# Nanobody variants against a polyketide cyclase/dehydrase/lipid transport protein

Our target is a polyketide cyclase/dehydrase/lipid transport protein from Pseudonocardiaceae.

Here is its sequence: MIGISSRVDDVVSFYRALEESDRPRAYFEFVDVEGWVDEGARALYETVEHEGELIAIRQIELPSAGGVHRYSWRRMEDAFGGLTDEPIDPHEDPVKPIPREAFVEVWNSLPHEV

And here is the starting nanobody, numbered sequentially rather than by an antibody scheme: QLQLVESGGGLVQAGGSLRLSCTASGSIGQMGWFRQGPGKEREFVAYIFRILGSGFYADSVKGRFTISRDNAKNTLYLQMNSLKSEDTAVYYCAAGLGAGGRTPRVWGKGTRVTVSS

Here is the predicted structure of the unmutated complex.
């Protein structure tokens, strides 16, 4: 569980520190086949283990209607959505592990954000 | 084990307001609201982050509905203003929105909202 913060700056600092760490990463893909929110939408996650949980530090959302949204400590939310603060649980969540290169290829295929 | 109980539904005239509540039996992460209108499929309404506290909405309800939470009470709220007849539905609280908020792990039983013209 990510610690509760009363300030946006504290939240940003937490995620930035995880991204800057050398802890191992794991990558996952979600496809919304059941259509609870957006059938056919995709999401990709870069996670870092923190205190026994897999914390998303970068996220890509690919809505079924098109468009793309990237989330990280540099941009944690937009009008569409945001970086999930729910730990990724590959045993309970309908996600598939993917290689780092699969995530990075999609991340870099979009206009870069600083 | 985790249970969600919605309340606050009822009959209201178009243009009116209602506030829905959802009480969870324990602490949880992401929470959201979904609804199912007569003869329709269940659809997303809004979700809220636990840590950032920001709410996100379906286009059909933006500007009219506000999601909020009280983490000390394990309670999720949906303030519904400027209600329209198309908002008539059973409203479901959902929690454990893993996989980027797309797959609820736990559902409430729902609370009925009827908007009369």

Every structure and binding verdict here is a computed prediction, and none has been tested by experiment.

## R105Y

We begin with R105Y, and predicted binding deteriorates versus the running best, which is the starting design. The change trades a positive charge in the nanobody's CDR3 loop for a neutral aromatic ring. Neither version can be placed reliably on the target, so we have no contacts to explain the result. We keep Arg105.

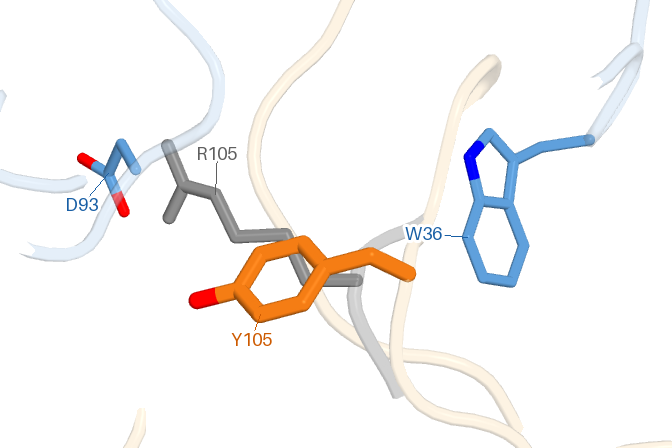
R105Y near target Trp36 and Asp93, with the old binder laid onto the new pose, the old side chain gray, the new one orange and target residues blue. Throughout, dashed lines are the polar contacts of just the one model drawn; the discussion ignores those that don't recur across predictions.

## G100Y

For the G100Y variant, the computed verdict is inconsequential. Putting a large ring in place of a flexible CDR3 glycine leaves us about where we were, still without a trustworthy model of the complex. The starting design remains the running best.

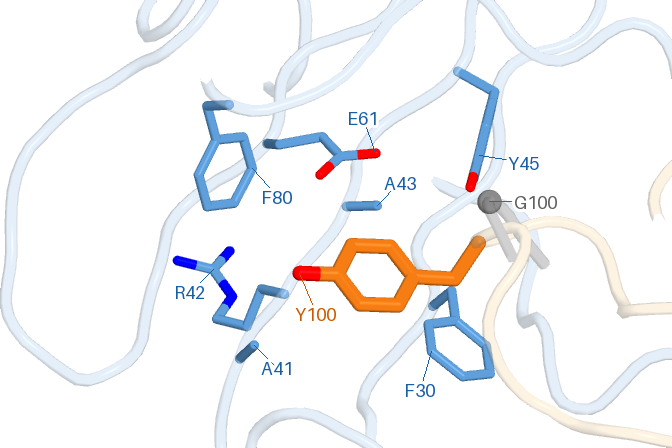
G100Y among target residues including Phe30, Tyr45, Glu61 and Phe80.

## T103F

T103F seems to help predicted binding a great deal. The nanobody now takes up a credible position, with Phe103 in CDR3 resting against Pro94 in a target loop. Aromatic faces pair well with proline rings, so phenylalanine plausibly supplies an anchor that the small, polar threonine cannot. We carry T103F forward.

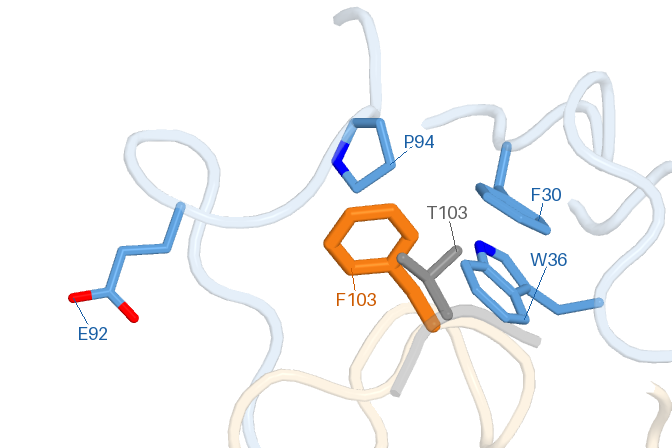
T103F with target Phe30, Trp36, Glu92 and Pro94.

## L97G

Under the L97G variant, interaction with the target is expected to be disfavoured. This CDR3 position only grazes target Glu86, whether it holds leucine or glycine. The loss appears elsewhere, as binder Arg105 gives up its salt bridge to Glu86. Perhaps leucine's hydrophobic bulk supports the loop shape that positions the arginine. Leu97 stays.

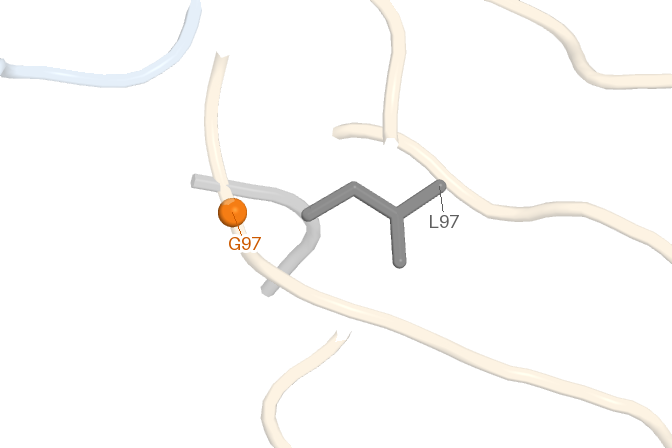
L97G, with no target residue close enough to be drawn.

## L97N

With L97N, modelled binding deteriorates sharply versus the running best. We go from a leucine that just brushes target Glu86 to a nanobody with no dependable placement at all. Asparagine is close to leucine in size but polar, which suggests that the loop needs hydrophobic character here. Again we keep leucine.

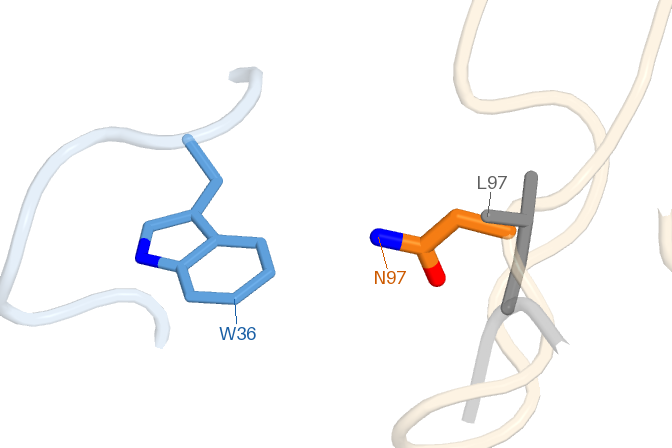
L97N shown with target Trp36.

## F49R

For F49R, the predicted verdict is beneficial. In the nanobody's CDR2 region, Phe49 simply lies against target Gly82. Arginine instead forms a salt bridge with target Glu77, hydrogen bonds to the backbones of Met76 and Leu83, and packs against Asp85. A long, positive hydrogen-bond donor seems well matched to this acidic loop.

Other contacts shift too. Binder Gln30 gains a hydrogen bond to the backbone of target Asp85, binder Leu52 moves from target Glu77 to Val11, and binder Phe34 moves from target Trp36 to Val37. Binder Phe56 lets go of target Phe80. Our running best is now F49R/T103F.

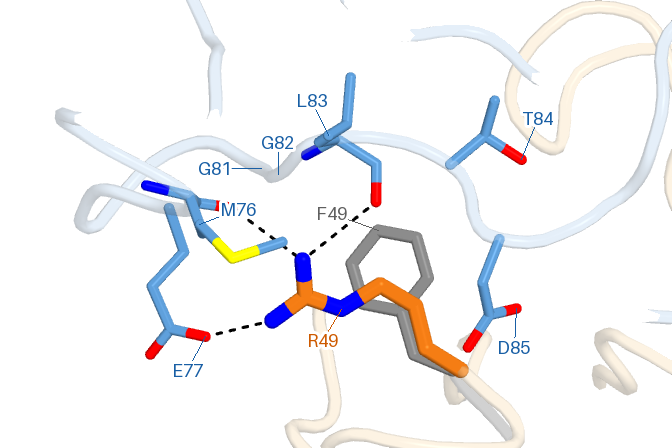
F49R beside target residues including Met76, Glu77, Gly82, Leu83 and Asp85.

## F56Y

F56Y seems to hurt predicted binding. Binder Phe56, at the far end of CDR2, lies across target Glu77, Gly81 and Gly82. Tyrosine keeps Gly81, picks up Phe80 and hydrogen bonds to Glu77, but no longer packs against Glu77 or Gly82. The new bond may not repay the lost packing and the cost of taking a hydroxyl out of water. We retain Phe56.

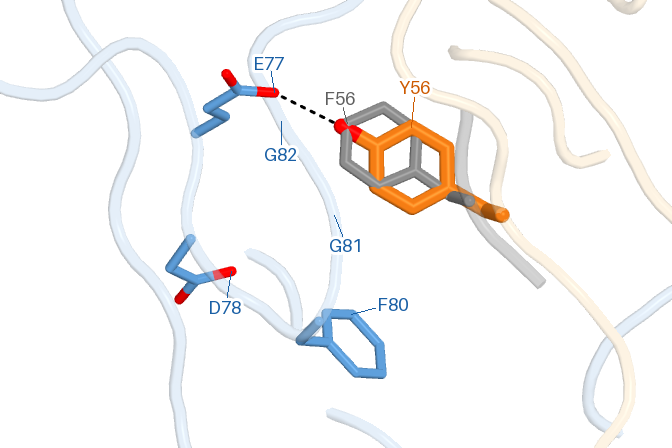
F56Y with target Glu77, Asp78, Phe80, Gly81 and Gly82.

## I51F

Under the I51F variant, interaction with the target is predicted to be favoured. In CDR2, Ile51 touches target Val11 and Asp85, and its backbone hydrogen bonds to Asp85. Phenylalanine preserves both Asp85 interactions and drops the one with Val11, so the contacts do not explain the gain. We carry it forward, making the running best F49R/I51F/T103F.

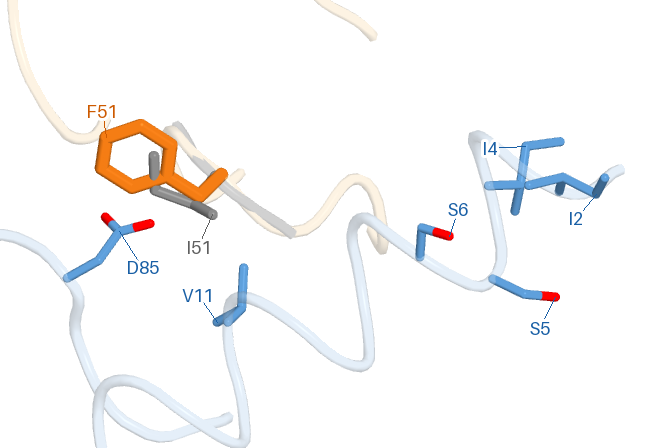
I51F among target residues including Ile2, Ile4, Val11 and Asp85.

## A99I

With A99I, computed binding deteriorates versus the running best. Ala99 in CDR3 sits against the target's strands, touching Phe30 and using its own backbone to hydrogen bond to Tyr45. Isoleucine loses both interactions and only skims Tyr45, although binder Phe34 regains target Trp36. The branched side chain is probably too bulky to let the backbone approach. Ala99 stays.

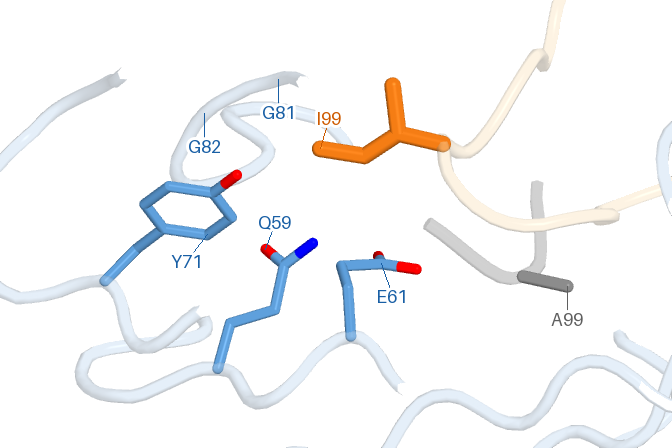
A99I, with the old binder laid onto the new pose, near target Gln59, Glu61, Tyr71, Gly81 and Gly82.

## F56H

For F56H, the modelled verdict is strongly detrimental. In the running best, binder Phe56 rests on target Glu77 and Gly81. Histidine keeps Gly81 but leaves Glu77 for Phe80, touching it and hydrogen bonding to its backbone. Binder Ser54 gains a backbone bond to target Glu77, while binder Gln30 loses its bond to target Asp85.

Notice that tyrosine and histidine both give up packing on Glu77, which suggests that a nonpolar ring sits better here. We keep Phe56.

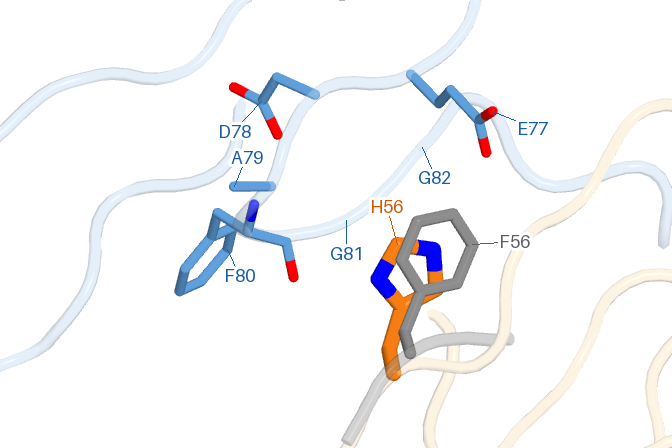
F56H alongside the target loop from Glu77 to Gly82.

## R49Y

R49Y seems to hurt predicted binding badly. Tyrosine still meets the target loop, contacting Gly82, Thr84 and Asp85 and hydrogen bonding to the Gly82 backbone. But the salt bridge to Glu77 is gone, as are the bonds to the Met76 and Leu83 backbones. Both aromatics at binder position 49 trail arginine, so its charge and multiple donors are likely what count. Arg49 stays.

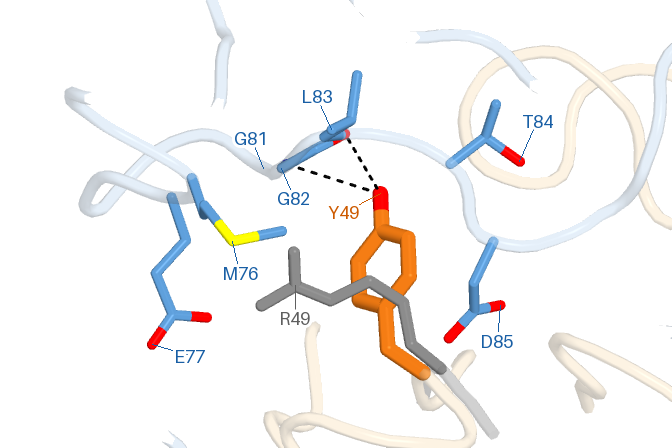
R49Y with target Met76, Glu77 and the stretch from Gly81 to Asp85.

## A99R

Under the A99R variant, we expect interaction with the target to be heavily disfavoured. Arginine reaches target Phe80 and Glu61, forming a salt bridge with the latter. In exchange, the contact with target Phe30 disappears, binder positions 99 and 100 both lose their backbone bonds to target Tyr45, and binder Gln30 loses its bond to target Asp85. As with isoleucine, extra bulk appears to displace a closely fitted loop. We keep alanine.

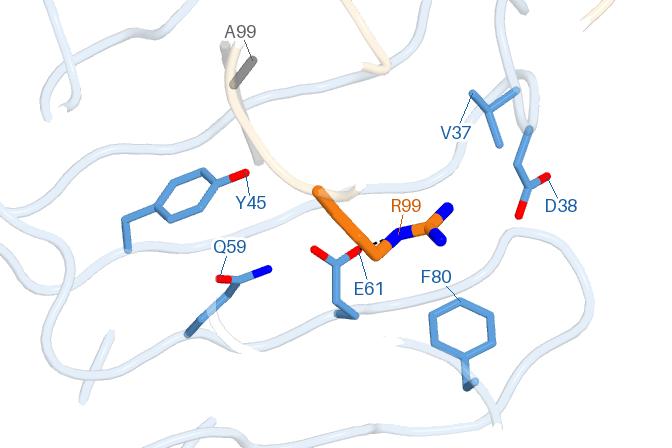
A99R, with the old binder laid onto the new pose, near target residues including Tyr45, Glu61 and Phe80.

## L97R

With L97R, predicted binding falls far below the running best. Like leucine, arginine makes only glancing contact with target Glu86. Yet binder Arg105 loses its salt bridge to Glu86, binder Gln30 its bond to target Asp85, and binder Leu52 its contact with target Val11. New packing on target Gly82 and Trp36 does not compensate. This again points to an indirect, structural role for Leu97, which we retain.

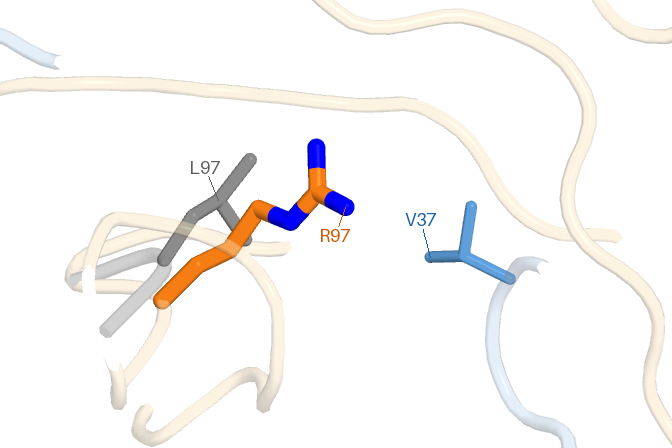
L97R shown with target Val37.

## F103W

For F103W, the computed verdict is detrimental. Tryptophan keeps phenylalanine's contact with target Pro94 and adds target Phe30 and Glu34, so the contacts alone do not account for the decline. The larger ring may simply fit less comfortably. Phe103 stays in the running best.

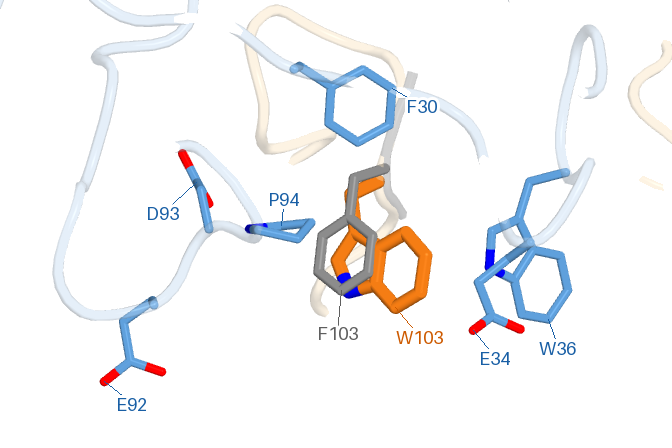
F103W among target residues including Phe30, Glu34, Trp36 and Pro94.

## R105D

R105D seems to hurt modelled binding severely. In the running best, binder Arg105 packs against target Glu86, forms salt bridges with Glu86 and Asp93, and hydrogen bonds to the Pro87 backbone. With aspartate, the complex can no longer be modelled with confidence. A short, negative side chain would presumably be repelled by this acidic stretch, so we keep arginine.

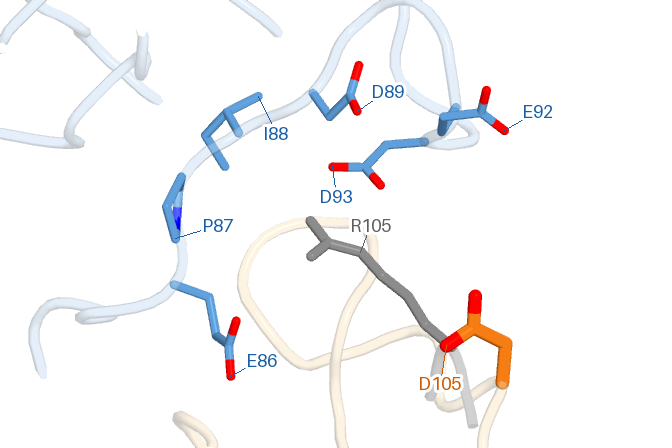
R105D with target residues including Glu86, Pro87, Asp89, Glu92 and Asp93.

## G100E

Under the G100E variant, interaction with the target is predicted to be disfavoured. Binder Gly100 hydrogen bonds through its backbone to target Tyr45, and glutamate trades that bond for contact with target Phe80. Next door, binder Ala99 loses both target Phe30 and Tyr45. In this pose, glycine's small size or flexibility may be what lets the loop sit close. Gly100 stays.

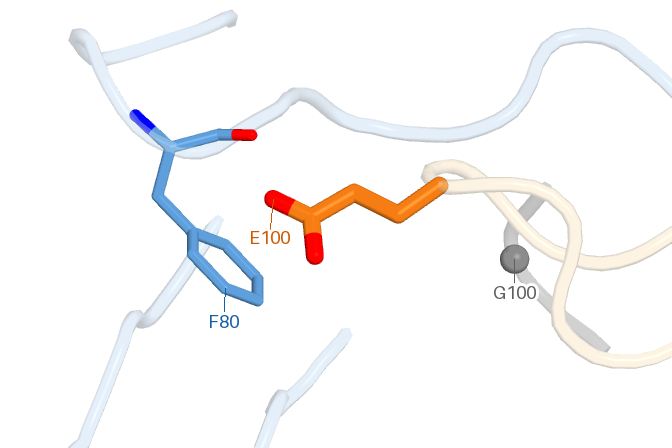
G100E near target Phe80, with the old binder laid onto the new pose.

## F49R/I51F/T103F and what this target wants

The best design overall is F49R/I51F/T103F, which is predicted to bind far better than the start and has a confidently modelled interface.

Here is its sequence: QLQLVESGGGLVQAGGSLRLSCTASGSIGQMGWFRQGPGKEREFVAYIRRFLGSGFYADSVKGRFTISRDNAKNTLYLQMNSLKSEDTAVYYCAAGLGAGGRFPRVWGKGTRVTVSS

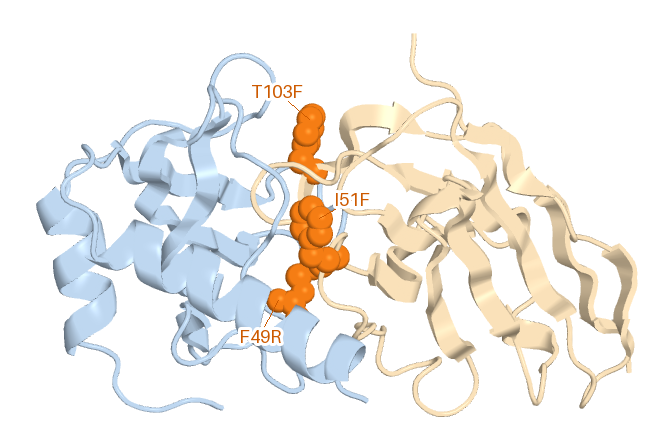
The whole final complex, with the target pale blue, the binder pale orange and the side chains of F49R/I51F/T103F as orange spheres.

So what do the predictions favour? First, they favour arginines facing the target's acidic loop residues. Binder Arg49 pairs with target Glu77, binder Arg105 pairs with target Glu86 and Asp93, and both also bond to the target's backbone. Around them, binder Gln30 and the backbones of binder Arg50 and Phe51 hold target Asp85, while binder Ser54 bonds to target Glu77.

Second, they favour phenylalanine at binder position 103 against target Pro94, at 56 against target Glu77 and Gly81, and, for less clear reasons, at 51. Further packing comes from positions these variants leave untested: binder Leu52 meets target Val8, Val11 and Met76, and binder Phe34, Phe44, Pro104 and Trp107 gather around target Trp36 and Val37.

Third, they favour a CDR3 that fits closely. Small residues at binder positions 99 and 100 let the backbone reach target Tyr45, and hydrophobic Leu97 seems to support the loop while hardly meeting the target.

On these predictions, we should avoid replacing either arginine, adding bulk at 99 or glutamate at 100, putting glycine or a polar residue at 97, making the ring at 56 polar, or enlarging the ring at 103. A new hydrogen bond or salt bridge can still leave a design worse off when it displaces contacts that already fit.